The nanobody covered a largely hydrophobic patch of β-strands, and an adjoining loop, on the C-terminal domain of a bacterial MscS-type mechanosensitive channel protein. All structures and binding effects described here came from computation, not measurement.

Target sequence: MSLLIPIGVSYDSDPDRVEKILVQEAQKAAGEIAGFLKEPPPFVRFIPGFGDSSLNFTLICQIAEYVDQYLVQHELRKRIFKRFKEEGIEIPFPIRTVYLKQAKEQI

Starting nanobody (VHH): EVQLVESGGGLVQAGGSLRLSCAASGSISGILAMGWYRQAPGKQRVVVASIFSDGGTQYSNSVKGRFTISRDNAKNTVYLQMNSLKPEDTAVYYCWLYLRTGREYWGQGTQVTVSS

Here is the predicted structure of the unmutated complex.
């Protein structure tokens, strides 16, 4: 059964690089996390894509049973966070676009 | 081929509510996601809300708590309940459908105008 994991990154990020990193981490984790299936292999889509303050990806994984989602999500999010930190990929803070535009105008 | 038909847009005062509907028809197989995007004049089209095949939902921070996306799987119809509307929600709202094959489809768009 499919597990869909949303991942958001700052607009400064390179989408191709983000996709590559996400696929690499998911493929490594599929050999190591119980219930995370290697086949079909995990993949990434740039959807829903452009948001208010982030580039939004979806990581599609296959898991053996419904309950495996909790361990797989937990472990995979930790691995992704560590790898993004190592690679300098920024996870955006929730900020409003109007606030940023107002700050520029006030200077 | 897939066709998306939006309805429910219009003019509403700030603080009001609207409900958007989008019915998908045609040769539909393997829906991965459906959603709503919006585009204000002179701005990029951006995602507002999405609903995935596993039932998971996502919202932009600007609409979180005010908008609710839902889906009727039997009808291949997605809805957007928009509450506490603000003038900055004024945009053309587009229905979106994404298949597991990577094919995506867009509606024609429906205008939502929120007056102060």
């Amino acid at each position: 059964m499919s597990l869909l994991i949303p991942i958001g990154v700052s607009y400064d990020s390179d989408p191709d690089r983000v996709e590559k990193i996400l696929v690499q981490e998911a493929q490594k984790a599929a050999g190591e996390i119980a219930g995370f299936l290697k086949e079909p292999p995990p993949f990434v889509r740039f959807i829903p894509g452009f948001g208010d303050s982030s580039l939004n990806f979806t990581l599609i994984c296959q898991i053996a049973e419904y309950v495996d989602q909790y361990l797989v999500q937990h472990e995979l999010r930790k691995r992704i966070f560590k790898r993004f930190k190592e690679e300098g990929i920024e996870i955006p803070f929730p900020i409003r676009t109007v606030y940023l535009k107002q700050a520029k105008e006030q200077i | 081929e897939v066709q998306l038909v939006e309805s429910g847009g219009g003019l509403v005062q700030a603080g009001g509510s609207l409900r958007l509907s989008c019915a998908a028809s045609g040769s539909i197989s393997g829906i991965l996601a459906m959603g709503w995007y919006r585009q204000a004049p002179g701005k990029q089209r951006v995602v507002v809300a999405s609903i995935f095949s596993d039932g998971g939902t996502q919202y932009s921070n600007s609409v979180k708590g005010r908008f609710t996306i839902s889906r009727d799987n039997a009808k291949n119809t997605v809805y957007l309940q928009m509450n506490s509307l603000k003038p900055e929600d004024t945009a053309v709202y587009y229905c979106w459908l994404y298949l597991r094959t990577g094919r995506e489809y867009w509606g024609q768009g429906t205008q939502v105008t929120v007056s102060s």

Numbering is sequential along each chain and follows no antibody scheme. At the start, the binder's CDR2 lay across target L4, P6 and T58, while binder L32, F52, W96 and Y98 gathered around target I47. The framework held the target loop: binder Y37 and V47 hydrogen-bonded to the backbone of target P48 and F50, respectively, and binder S60 and S62 to target D52. Each round altered the template, meaning the best design so far, and was compared with it.

## Round 1: F52V and D54E

Together, F52V and D54E in CDR2 were predicted to impair binding severely. Binder F52 had rested on target L4, I47 and T58, and binder D54 on target L4. The variant could not be placed reliably. Valine may have been too short to span that patch, although the longer acid could also have contributed.

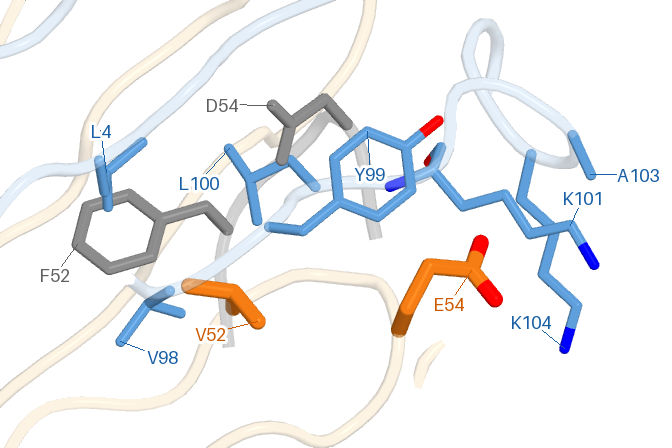
F52V and D54E, with old side chains in gray, new ones in orange and target residues, including L4, Y99 and L100, in blue. The close-ups each come from a single predicted structure, whose polar contacts are dashed; the description keeps to bonds found in a majority of the models.

## Round 2: Y98I and R100E

The CDR3 changes Y98I and R100E were predicted to diminish binding greatly. Binder Y98 had leaned on target I47, while binder R100 only grazed target S2. No dependable pose emerged, and the loss of the aromatic ring could not be separated from the charge reversal.

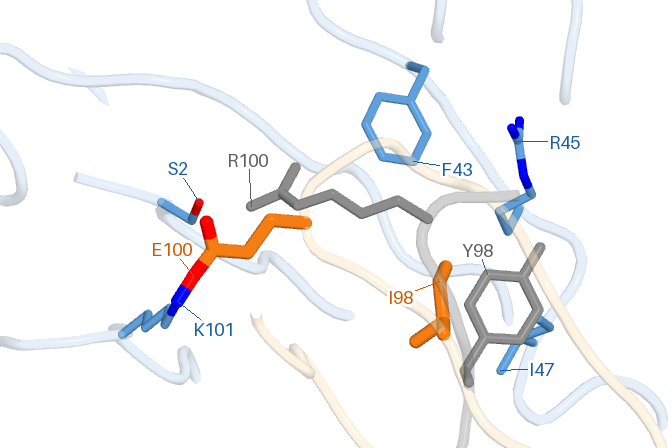
Y98I and R100E, shown with target S2, F43, R45 and I47.

## Round 3: S50K and F52L

Pairing S50K with F52L in CDR2 was predicted to impair binding sharply. Binder S50 had sat against target P48, near the patch under binder F52. The new arrangement was uncertain, but a long, charged lysine plausibly crowded that spot, and leucine offered less surface than phenylalanine.

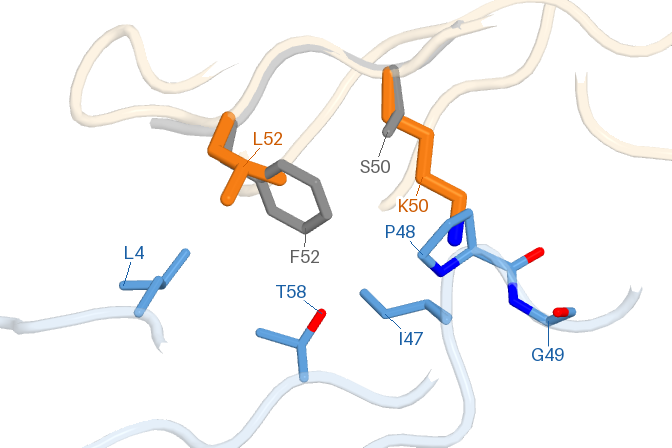
S50K and F52L laid onto the template's pose, with target L4, I47, P48 and T58.

## Round 4: Q58I

On its own, Q58I in CDR2 was predicted to diminish binding substantially. The glutamine had lain against target P6 and P48, whereas the isoleucine variant had no trustworthy placement. A stiff, β-branched side chain may have fitted these prolines poorly despite being more hydrophobic.

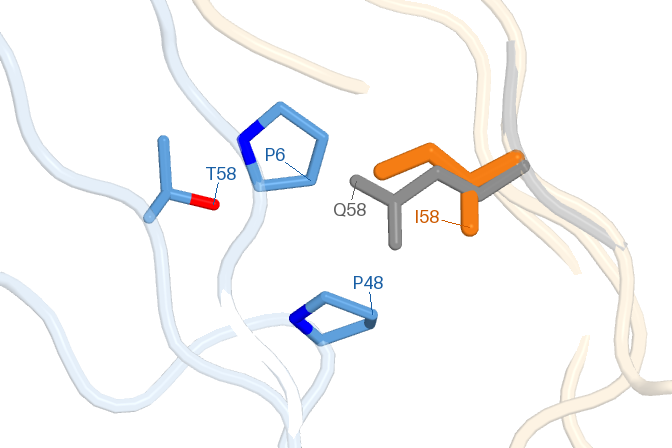
Q58I overlaid on the template's pose, beside target P6, P48 and T58.

## Round 5: L32W and S53P

L32W in CDR1, made with S53P in CDR2, was predicted to impair binding heavily. Binder L32 had touched target I47, and binder S53 had just brushed target L4. The model did not settle on a complex. Proline might have distorted CDR2, or tryptophan might have lacked room in this setting.

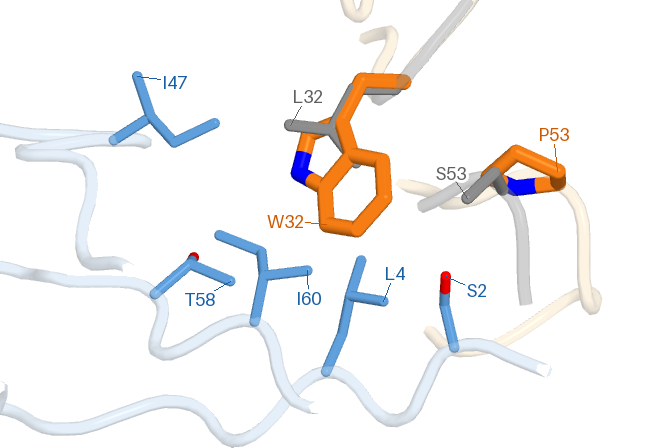
L32W and S53P laid onto the template's pose, near target S2, L4, I47 and I60.

## Round 6: L32I and F52I

Introducing L32I and F52I was predicted to diminish binding greatly. Both original side chains had met target I47, and their replacements could not be positioned with confidence. Since both positions stayed hydrophobic, shape probably mattered at one or both. The starting design remained the template.

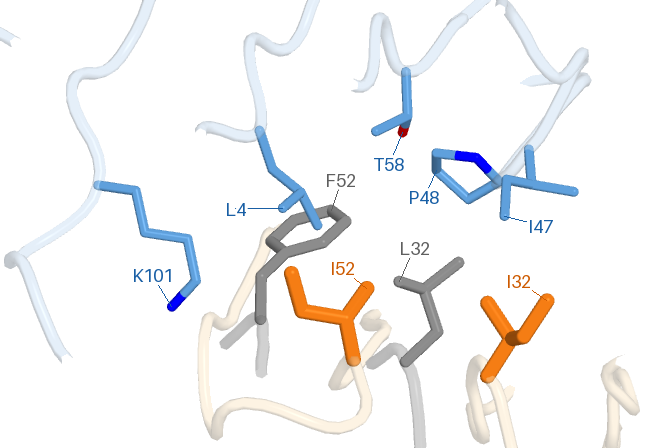
L32I and F52I, with target L4, I47, P48 and T58.

## Round 7: T57K and G102D

T57K in CDR2 and G102D in CDR3 were together predicted to improve binding. Binder position 57 made no lasting contact before or after. Binder G102 had made none either, but D102 lay against target R45 and formed a salt bridge with it. That charge pairing was the likelier explanation, though neither change was tested alone. Both were carried into the new template.

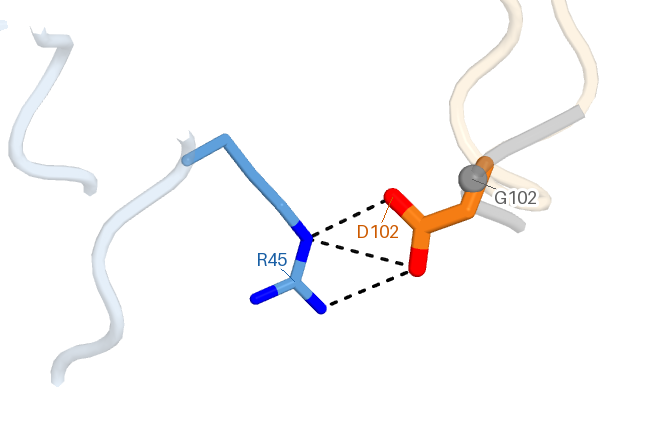
G102D, shown with target R45.

## Round 8: L32R, F52Y and D54N

The combination of L32R, F52Y and D54N was predicted to impair binding severely. In the template, binder L32 touched target I47, binder D54 touched target L4, and binder F52 covered target L4, I47, P48 and T58. The variant gave no reliable pose. Bringing a charged arginine and a hydroxyl onto this mostly nonpolar surface may have been costly.

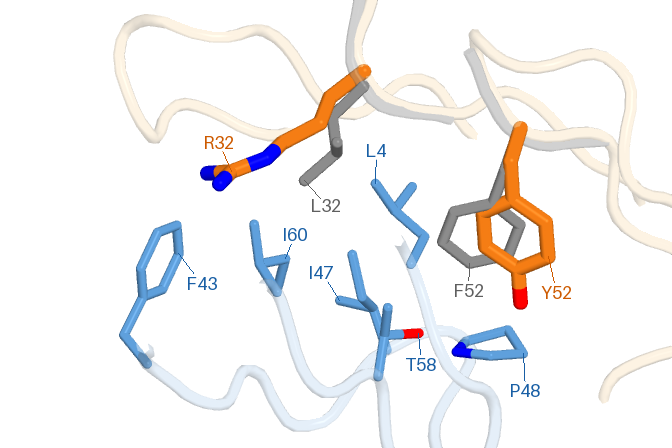
L32R and F52Y overlaid on the template's pose, with target L4, F43, I47 and T58.

## Round 9: S50N, F52I and R100G

S50N, F52I and R100G were jointly predicted to diminish binding steeply. Binder S50 and F52 had both met target P48, while binder R100 scarcely reached target S2. The new contacts could not be determined. As in round 6, losing the ring at position 52 was a plausible but unisolated cause.

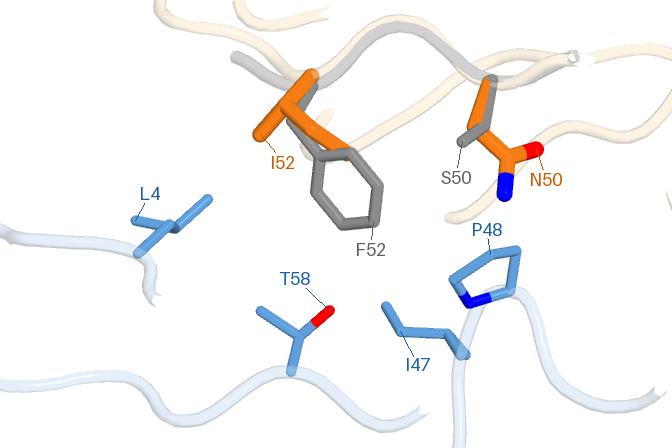
S50N and F52I laid onto the template's pose, beside target L4, I47, P48 and T58.

## Round 10: F52Y

Made alone, F52Y was predicted to impair binding strongly. The tyrosine kept target L4 but lost the phenylalanine's contacts with target I47, P48 and T58. The only chemical difference was a hydroxyl, which suggested that, in this template, the ring could not keep its seat with a polar tip.

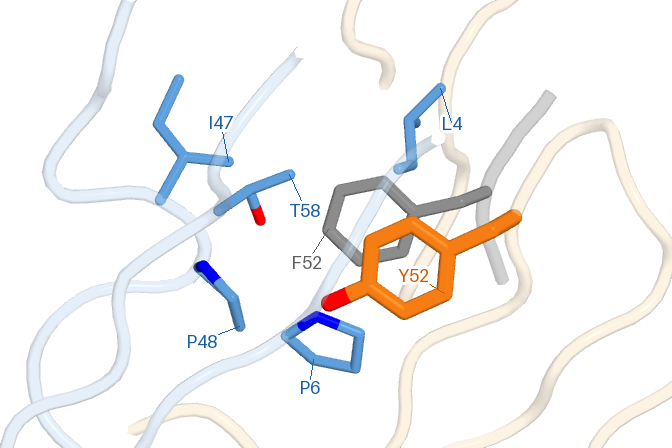
F52Y among target L4, P6, I47, P48 and T58.

## Round 11: A33I and F52Y

Combining A33I in CDR1 with F52Y was predicted to leave binding about the same. Binder A33 had made no steady contact, but I33 reached target T58. Binder Y52 lay on target L4 and P6, away from target I47, P48 and T58, and binder D102 stopped packing against target R45. Comparison with round 10 indicated that A33I offset the cost of the tyrosine, perhaps by filling space the ring had left. Neither change was kept.

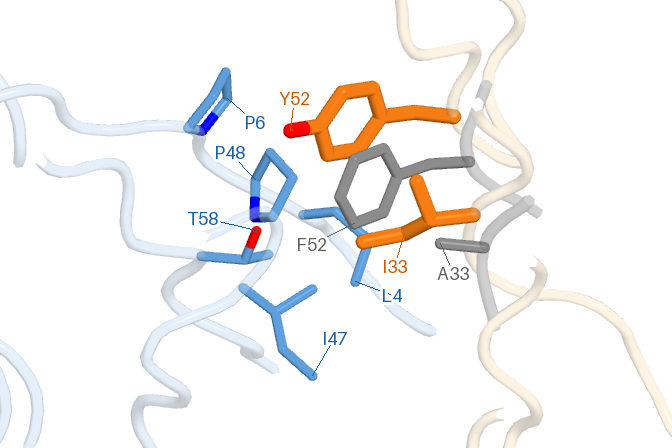
A33I and F52Y, with target L4, P6, I47 and T58.

## Round 12: W96Y

The CDR3 change W96Y was predicted to diminish binding. Tryptophan had covered target I47 and P48, but tyrosine reached only I47. The pose shifted: binder L32 met target R45, binder Q58 met target P48, and binder Y37 gained a hydrogen bond to the backbone of target F50, while binder V46 lost touch with that residue. The gains apparently did not make up for the lost packing.

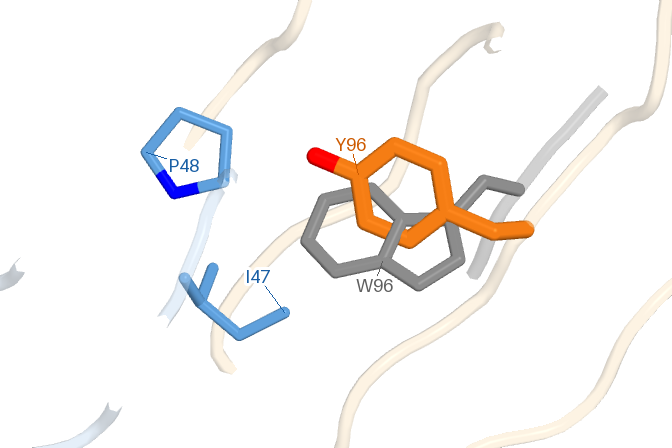
W96Y beside target I47 and P48.

## Round 13: G56T

In CDR2, G56T was predicted to impair binding. Neither residue touched the target consistently, so the contacts did not explain the result. Glycine may have allowed a loop shape that suited this template.

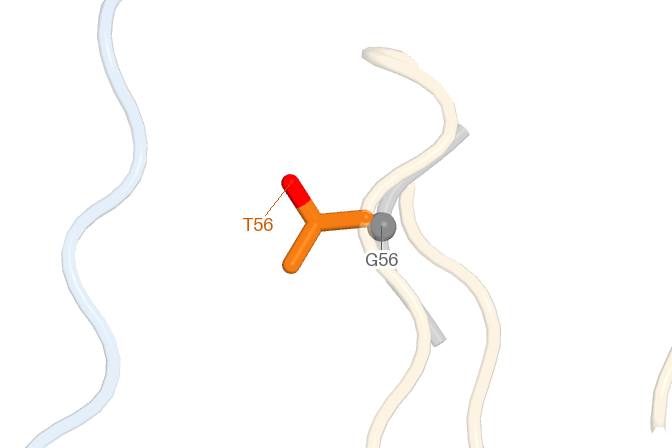
G56T, with no target residue near enough to be drawn.

## Round 14: L32V, F52Q and S53E

Taken together, L32V, F52Q and S53E were predicted to diminish binding greatly. Binder L32 and F52 had shared target I47, with binder S53 at the fringe of target L4. No convincing complex was found. A smaller side chain, an amide and an acid probably made a poor cover for this hydrophobic area.

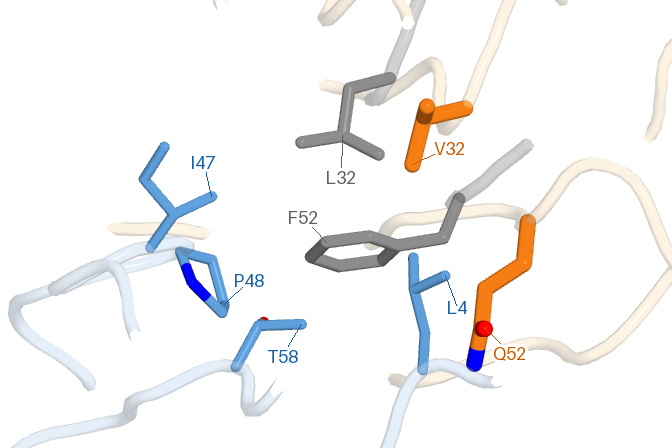
L32V and F52Q, with target L4, I47, P48 and T58.

## Round 15: F52N

The single change F52N was predicted to impair binding sharply. Asparagine retained target L4 but gave up target I47, P48 and T58, and a new contact between binder E104 and target I47 did not compensate. A short, polar side chain seemed unable to replace the ring. The round 7 design remained the template.

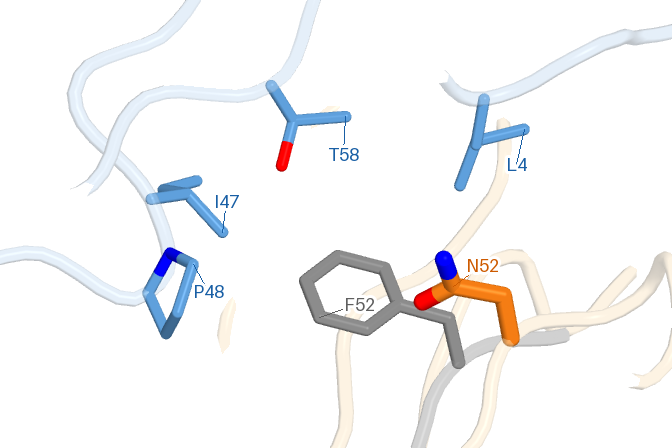
F52N near target L4, I47, P48 and T58.

## Round 16: F52Y, D54L and G56T

The CDR2 changes F52Y, D54L and G56T were together predicted to boost binding. Binder D54 had touched only target L4, whereas L54, in a shifted pose, reached target M1 and L3 on a strand and target Y66 and Q69 on a helix. Binder Y52 kept target L4 and traded target I47, P48 and T58 for P6, which binder T56 now touched as well. Elsewhere, binder Y98 gained target L4 and binder E104 gained target I47, while binder D102 lost its packing against target R45.

F52Y and G56T had each been unfavorable alone, so their effects appeared to depend on their neighbors. Leucine may have anchored CDR2 on new hydrophobic surface, in a position that suited both, but D54L was never tested by itself. All three changes entered the template.

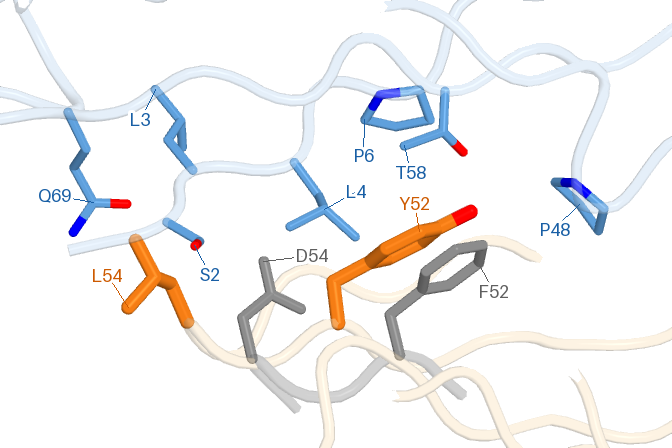
F52Y and D54L, with target L3, L4, P6 and Q69.

## Round 17: L54V and Y98L

L54V with Y98L was predicted to diminish binding severely. Binder L54 had reached from target M1 and L3 to target Y66 and Q69, and binder Y98 had spanned target L4 and I47. The variant could not be placed with any certainty. Both replacements were smaller, and either might have fallen short of its partners. Neither was kept.

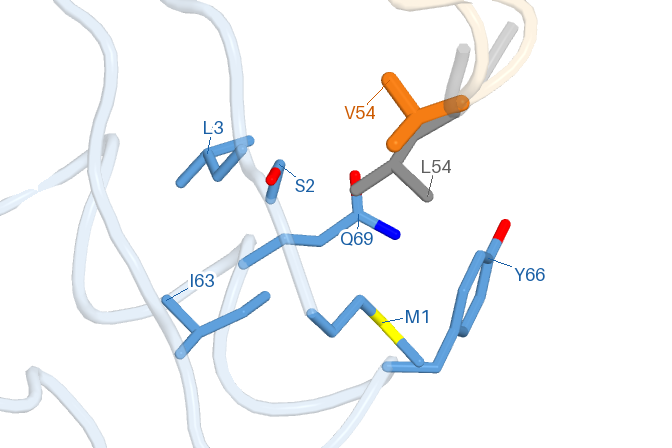
L54V laid onto the template's pose, near target M1, L3, Y66 and Q69.

## Round 18: L32W

By itself, L32W was predicted to improve binding. In this template, binder L32 touched only target L4. Tryptophan kept that contact, spread over target S2, F43 and I60, and hydrogen-bonded to target S2, while binder D102 regained its packing against target R45. The broad indole, able to donate a hydrogen bond, seemed well matched to a nonpolar patch with a polar edge. The different outcome in round 5 could have reflected S53P or the earlier pose. W32 was kept.

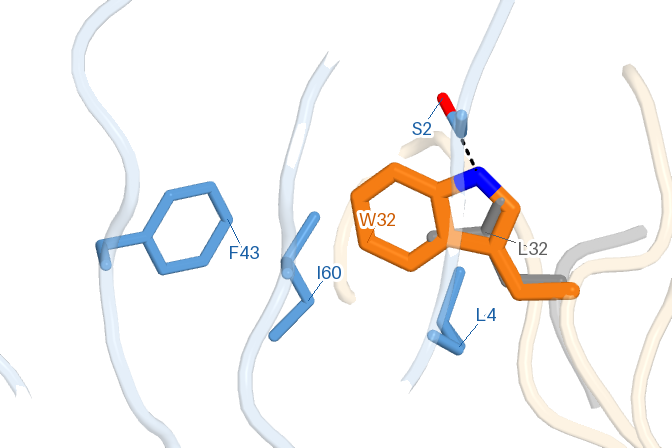
L32W with target S2, L4, F43 and I60.

## The resulting design

The round 18 design was the best overall and was predicted to bind far better than the starting nanobody. It carried L32W, F52Y, D54L, G56T, T57K and G102D.

Final sequence: EVQLVESGGGLVQAGGSLRLSCAASGSISGIWAMGWYRQAPGKQRVVVASIYSLGTKQYSNSVKGRFTISRDNAKNTVYLQMNSLKPEDTAVYYCWLYLRTDREYWGQGTQVTVSS

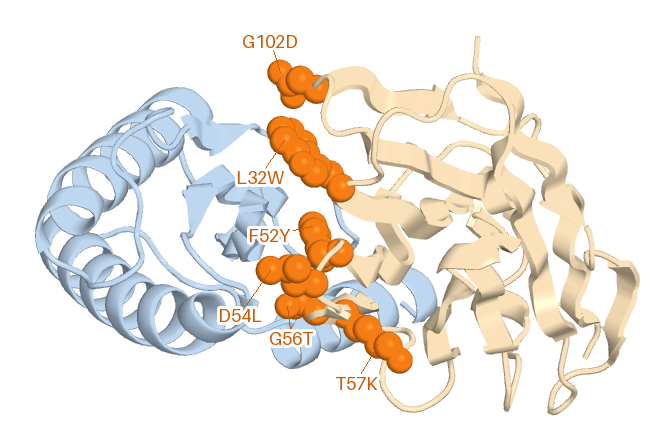
The whole final complex, with the target in pale blue, the binder in pale orange and side chains that differ from the start as orange spheres.

## What the predictions favored

The predictions favored broad hydrophobic coverage of the target's strands. Binder W32 covered target L4, F43 and I60, binder W96 covered target I47 and P48, and binder Y98 bridged target L4 and I47. A leucine at binder position 54 extended the interface to target L3, Y66 and Q69, and an aspartate at binder position 102 paired with target R45. Framework residues Y37, Q44, V46, V47 and S62 held the target loop from P48 to D52 in both the starting and final designs.

Binder position 52 did best with an aromatic ring: phenylalanine in the original setting, or tyrosine when accompanied by A33I or by D54L with G56T. Every variant with an aliphatic or amide side chain there was predicted to bind far worse. The predictions also argued against isoleucine at binder position 58 and a smaller ring at 96. On the weaker evidence of combined changes, they disfavored aliphatic residues at binder position 98, larger polar ones at 50, proline or glutamate at 53, and arginine or β-branched residues at 32.